Changing a minibinder against a putative Hyphomicrobiales transcription regulator

The target is a putative transcription regulator protein from Hyphomicrobiales.

Target sequence: MSERTENKDASGTSMETGPQGQGGDLDDFLCFAVYEANLAFNHLYRSLLEELGLTYPQYLVMTLLWRRNERTVKDIGDALSLEYNTLTPMIKRLEAMELVSRIRDTQDQRVVNVCLTARGSALREKAAAIPQCVAEASGLTDKAFEDLKSALDTLRSNLKSTGDRS

Starting binder: MDRLYKIQEELVKKLRKMLKNSDGSGESRRAWLQAFALLRRVSKKLWKAQINGEVDEDEADAFQAEADAL

A model of the two together, with the target as the first chain:
């Protein structure tokens, strides 16, 4: 359903249009606000990760390995919702940067394990401040953060249900 | 990669300005949605570039031309 603009007429005392502002563009405002917030996060991570020499997807792989070293390519793909053929070139780049090594499993040669190198492990210390920097840049209290996350989860679930009914 | 980020930032600014200046018409809405679709296309390519490490300069030129035409 498109946005509505119908009450610009003569109301001097109250805004009948509600939160949509001009032109009845509420769905465009919300959609853009969500998208713009995501881009703002991407910009923040780009700035923080530049000193590490990582792109954001590469950082995500490294965070998995820092939490638990030695993961199969399949495990990484499952955790990040990325397919094997998308991951392979990215992992090759991390290996070329000497941050990880790919090791074929001794019991099943179809399995490739990804392990941190000494350089990859040491990089964790340079990345340690990133979660706190992101939290600080958000400007949100813990309560506000939880409320926002909950609202976004609800929105996503509602939108997915509507799309499924089509 | 820096080019795609710059185009993305430019498109965000244009979209914000278009919302502020909207007259509520269907034409205004369609123009905004077209620009937003371009932003999504640029952002998707940027994500892929971050994964693959490659940026097609001809494609970036095309995106810039589309952004300039808005």
């Amino acid at each position: 359903m498109s946005e509505r603009t119908e009450n610009k007429d003569a109301s001097g005392t109250s805004m009948e249009t509600g939160p949509q502002g001009q032109g009845g563009d509420l769905d465009d405002f919300l959609c853009f606000a969500v998208y713009e917030a995501n881009l703002a996060f991407n910009h923040l991570y780009r700035s923080l990760l530049e000193e590490l020499g990582l792109t954001y997807p590469q950082y995500l792989v490294m965070t998995l390995l820092w939490r638990r070293n030695e993961r199969t390519v399949k495990d990484i793909g499952d955790a990040l919702s990325l397919e094997y053929n998308t991951l392979t070139p990215m992992i090759k780049r991390l290996e070329a940067m000497e941050l990880v090594s790919r090791i074929r499993d001794t019991q099943d040669q179809r399995v490739v394990n990804v392990c941190l190198t000494a350089r990859g492990s040491a990089l964790r210390e340079k990345a340690a401040a990133i979660p706190q920097c992101v939290a600080e840049a958000s400007g949100l209290t813990d309560k506000a953060f939880e409320d926002l996350k909950s609202a976004l989860d609800t929105l996503r679930s509602n939108l997915k249900s509507t799309g499924d009914r089509s | 990669m820096d080019r795609l980020y710059k185009i993305q930032e430019e498109l965000v600014k244009k979209l914000r300005k278009m919302l502020k200046n909207s007259d509520g018409s269907g034409e205004s809405r369609r123009a905004w949605l077209q620009a937003f679709a371009l932003l999504r296309r640029v952002s998707k390519k940027l994500w892929k570039a971050q994964i693959n490490g490659e940026v097609d300069e001809d494609e970036a030129d095309a995106f810039q031309a589309e952004a300039d035409a808005l």

Nothing here has been measured: every structure and every effect on binding is a computed prediction.

Carrying R29E/Q50Y, the binder is predicted to bind far worse than the starting design, which remains the incumbent. No reliable complex emerges. On the binder's second helix, R29 forms salt bridges with target D25 and D28, which a glutamate would probably repel. Q50 lies against target T55 and P57, with a backbone hydrogen bond to T55, and tyrosine may crowd that spot.

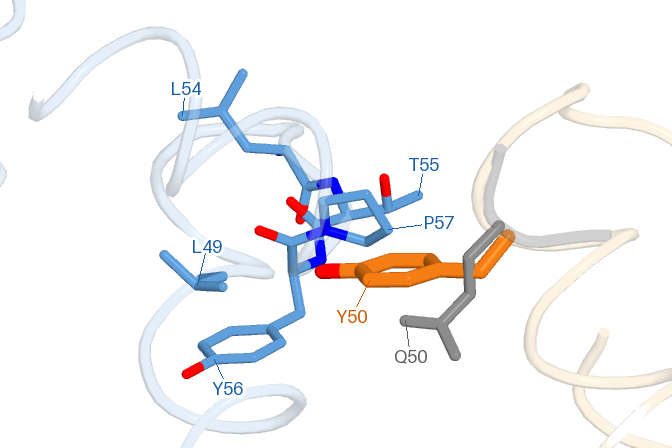
Q50Y, laid onto the earlier design's pose, near target T55, Y56 and P57, with the old side chain gray, the new one orange and target residues blue. These views use one predicted model apiece and draw its polar contacts as dashes; some don't hold up in repeat predictions, and the text doesn't count them.

The M1E/E9K/R29K/L39I mutant is a large predicted regression, again without a dependable placement. Binder M1 and E9 only graze target T55 and H43, while binder L39 rests against target Y35 and L39. Lysine keeps R29's charge and isoleucine stays hydrophobic, so shape may matter, but the four changes cannot be separated.

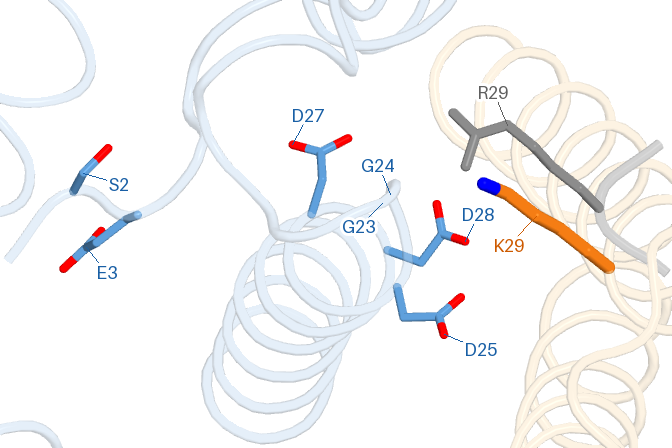
R29K beside target G24, D25, D27 and D28.

Judged against the incumbent, L4Y/W32F improves predicted binding and is carried forward. Binder position 4 makes no consistent contact either way. On the second helix, W32 touches target D28 and F32, and the smaller phenylalanine keeps only the aromatic partner. Binder M1 and I51 gain target T55 and M90, while Q8 loses target L39. The smaller ring may let the helices settle differently.

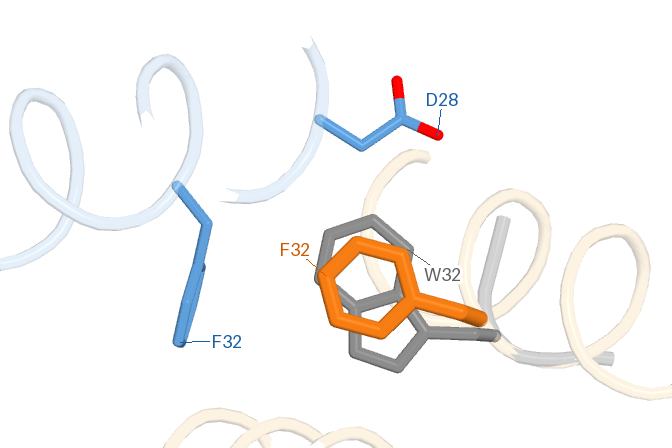
W32F with target D28 and F32.

For Y5L/R40F, the modelled interface binds far worse, and its arrangement becomes uncertain. In the incumbent, Y5 on the first helix lies against target H43 and R46, and R40 on the second against target Y35. Leucine gives up a flat ring suited to histidine and arginine, while phenylalanine replaces a flexible, charged chain. Either could be costly.

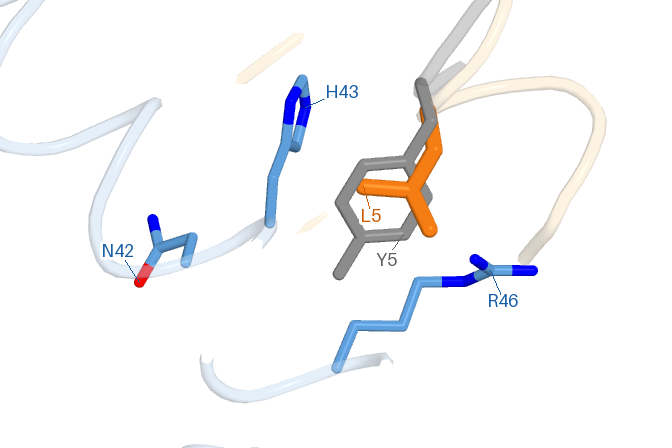
Y5L among target N42, H43 and R46.

With V12M/Q50R, the binder is expected to bind far worse and finds no convincing position. Binder V12 sits against target E36, where methionine would need more room. Arginine adds length and charge to Q50's site beside target T55 and P57, which may suit it poorly.

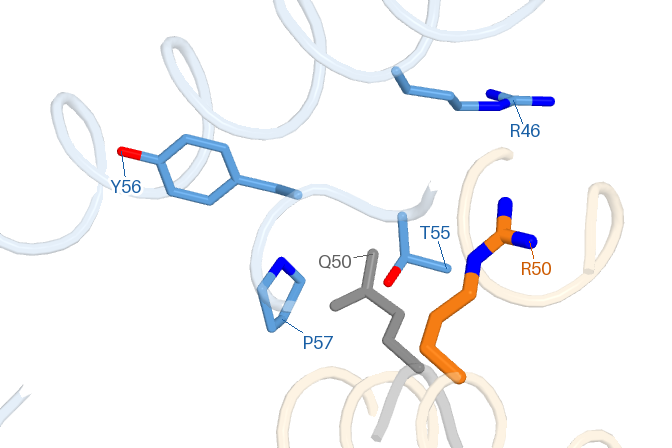
Q50R near target R46, T55, Y56 and P57.

L19E/S22H is a predicted improvement and becomes the incumbent. On the binder's first helix, L19 touches target F29 and F32, and glutamate retains only F29. In the following loop, S22 has no lasting partner, whereas histidine hydrogen-bonds to target D25 and lies against D25 and F29. Binder F32 and L33 also gain target F29 and D28, though I51 loses target L82. A ring that can also donate a hydrogen bond is the plausible source of the gain, but it is not tested alone.

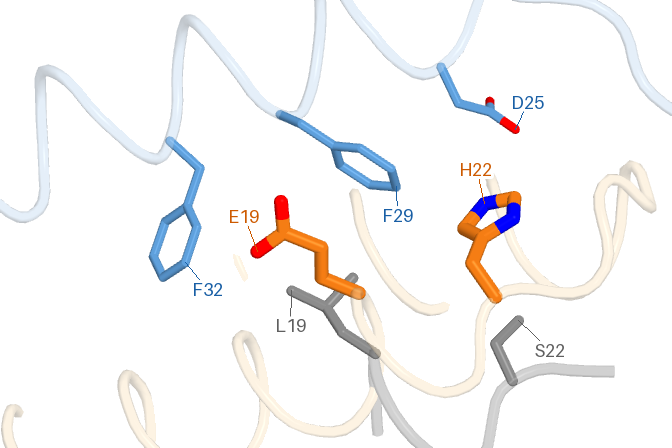
L19E/S22H with target D25, F29 and F32.

Against this incumbent, R16M/E19V/R29D/Q50N sharply diminishes predicted binding, leaving no trustworthy complex. Methionine cannot make binder R16's salt bridge to target E36, and aspartate at 29 would face the acidic D25 and D28. The changes also shorten the side chains meeting target F29, T55 and P57. Losing the charge pairing is a likely contributor.

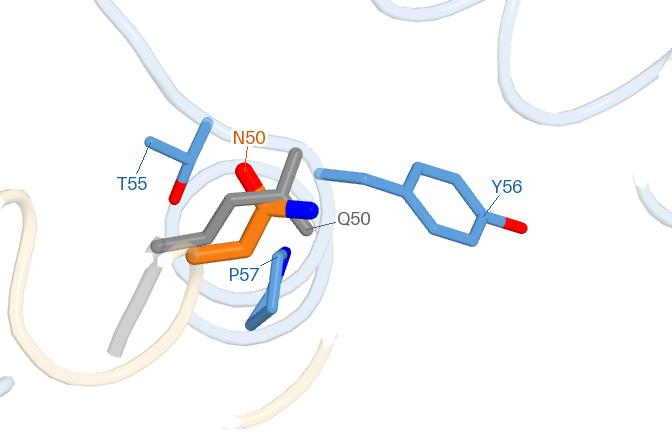
Q50N beside target T55, Y56 and P57.

For R40K/W47E, the computed interface binds worse. Lysine at binder position 40 still meets target Y35, as arginine does. W47, further along the second helix, covers target P57, but glutamate finds no regular partner. Aromatic rings sit well on proline, so the missing tryptophan is the stronger suspect.

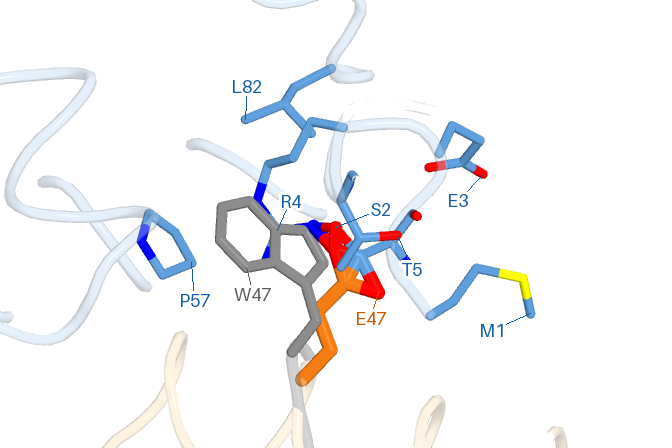
W47E with target P57, L82 and residues M1 to T5.

Carrying E19R/F32Y/F36I/Q50F, the binder is predicted to bind far worse and cannot be placed with confidence. Binder F36 normally nestles among target C31, F32 and Y35, and binder F32 against target D28, F29 and F32. Removing one ring and adding a hydroxyl to the other could disturb this aromatic cluster. The charge reversal at 19 and the ring at 50 cloud any attribution.

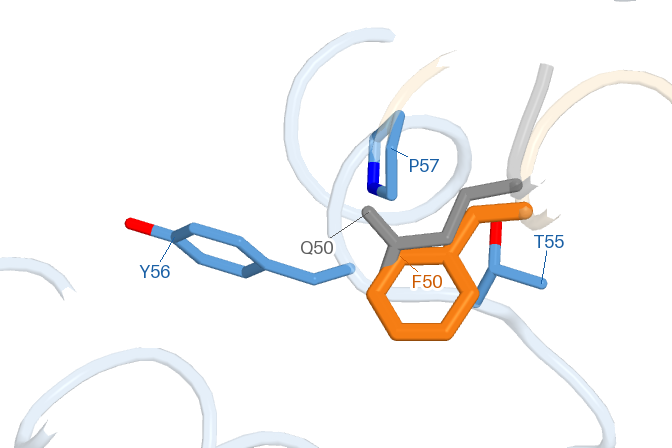
Q50F next to target T55, Y56 and P57.

Q8K/N52D is a large computed regression, with no settled binding geometry. On the first helix, binder Q8 now hydrogen-bonds to target H43, while N52 only brushes target P89 and R93. An aspartate near arginine looks harmless, so I suspect the lysine, which unlike glutamine cannot accept a hydrogen bond.

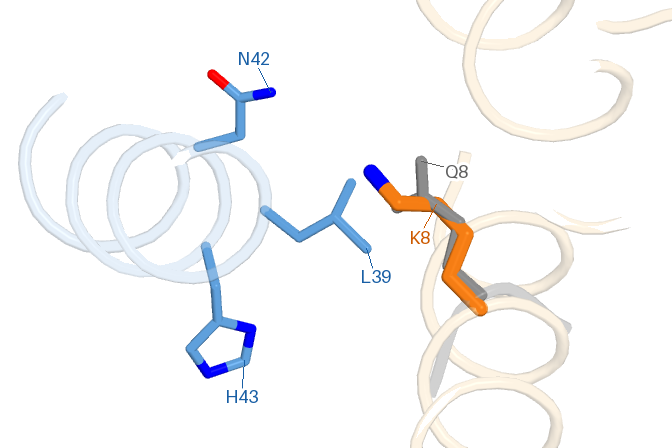
Q8K among target L39, N42 and H43.

Judged against the incumbent, Y5W/E27P/R40K/A60I confers better predicted binding, and all four changes are kept. Tryptophan preserves binder Y5's contacts with target H43 and R46 and extends to N42. K40 stays on target Y35, and neither 27 nor 60 engages the target consistently. Binder Q8, W47 and I51 gain target L39, Y56 and L82, respectively, while R29 loses its salt bridge to target D25 and S43 its hydrogen bond to Y35. The broader ring is an attractive explanation, though the other changes could contribute.

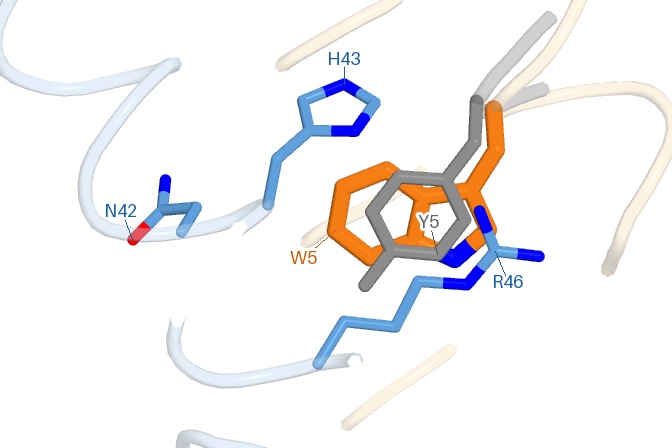
Y5W against target N42, H43 and R46.

For V12K/E19L, the interface is predicted to bind worse. Binder position 12 shifts from target E36 to L39, and the lysine forms no salt bridge. Restoring leucine at 19 recovers target F32, but binder E9, R16 and H22 lose packing against target H43, F32 and F29, respectively. Those losses may outweigh the added hydrophobic contact.

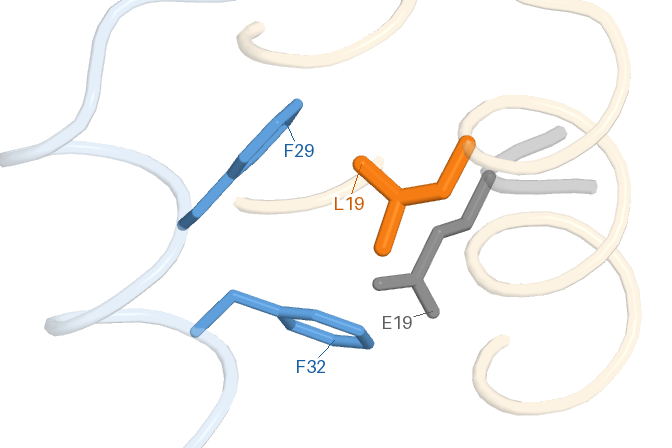
E19L with target F29 and F32.

With Q8K/F32M, the binder is expected to bind far worse, and no credible complex forms. Binder Q8 touches target L39 and hydrogen-bonds to H43, and lysine here again accompanies a steep decline. Methionine also replaces the binder ring that meets target D28, F29 and F32 with a flexible chain, which may fill that space less well.

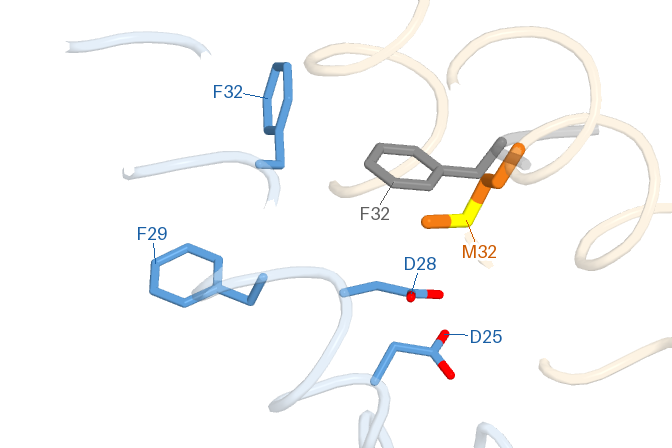
F32M beside target D25, D28, F29 and F32.

Q8E/E9K is a predicted step back. In the incumbent, both binder residues hydrogen-bond to target H43. Glutamate at 8 keeps target L39 but loses that bond, and lysine at 9 hardly reaches the histidine. Binder R16 also loses its packing against target E36. The histidine appears to prefer the original amide and carboxylate.

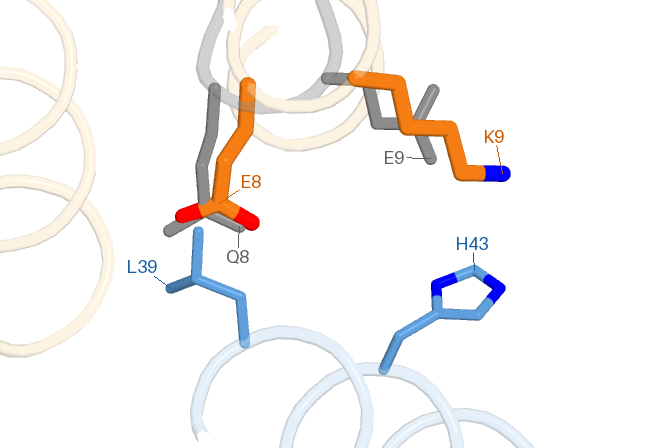
Q8E/E9K near target L39 and H43.

Relative to the incumbent, R16V/K40L greatly diminishes computed binding. Valine at binder position 16 still touches target F32 but loses E36, salt bridge included. Leucine at 40 keeps target Y35, and binder S43 regains its hydrogen bond to that tyrosine. The lost ion pair is the clearest explanation, consistent with the earlier mutant containing R16M.

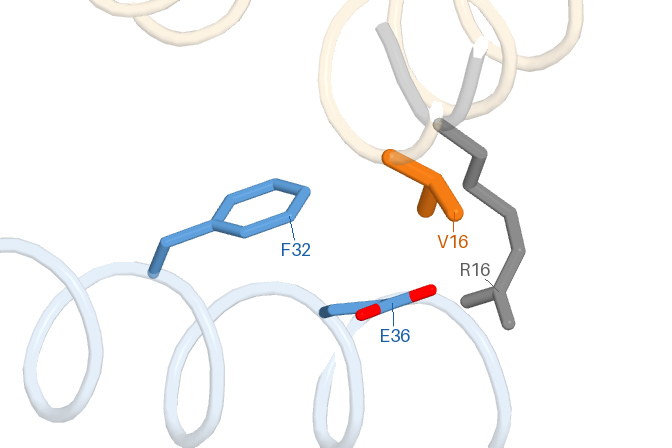
R16V with target F32 and E36.

For Q8L/E19K/L39T/Q50S, the modelled interface binds worse. Binder L8 loses the hydrogen bond to target H43 and only skims Y35 and L39. Binder T39 keeps target Y35 but loses L39, while K19 and S50 preserve their predecessors' contacts. Binder W5 gains target L39 and S43 bonds to Y35, but E9 and R16 lose packing against target H43 and E36. Weaker contact around H43 and L39 probably contributes.

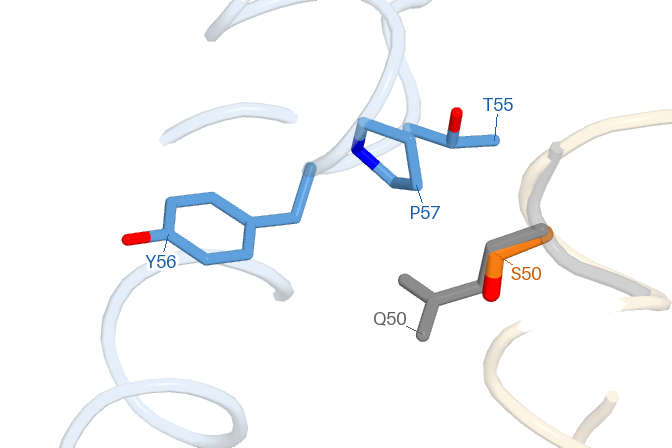
Q50S beside target T55, Y56 and P57.

The best design carries L4Y/Y5W/L19E/S22H/E27P/W32F/R40K/A60I. It has a confidently modelled interface and is predicted to bind far better than the start.

Final binder: MDRYWKIQEELVKKLRKMEKNHDGSGPSRRAFLQAFALLKRVSKKLWKAQINGEVDEDEIDAFQAEADAL

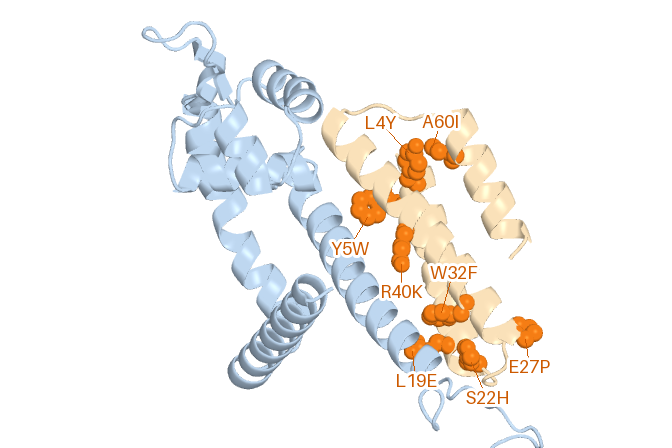
The whole final complex, with the target pale blue, the binder pale orange and side chains that differ from the start as orange spheres.

Because the changes come in groups, what this target wants has to be inferred. The predictions favor an aromatic core, with binder F32 and F36 against target F29, F32 and Y35, flanked by hydrophobic L15 and L39. They also favor a broad ring at binder 5 against target N42, H43 and R46, tryptophan at 47 over target Y56 and P57, and I51 reaching target L82 and M90.

Around these, the predictions favor matched polar partners: binder R16 with target E36, R29 with D28, D2 with R46, H22 with D25, and Q8 and E9 with H43. Binder 40 accommodates lysine or arginine beside target Y35, and E19 and a compact V12 are worth keeping. At 50, glutamine is preferred; serine retains its contacts, but mutants with tyrosine, phenylalanine, arginine or even asparagine all lose a reliable complex. The changes to avoid, on these predictions, are acids at 29, lysine at 8 or 9, hydrophobic replacements for R16, and removal of the rings at 5, 32, 36 and 47.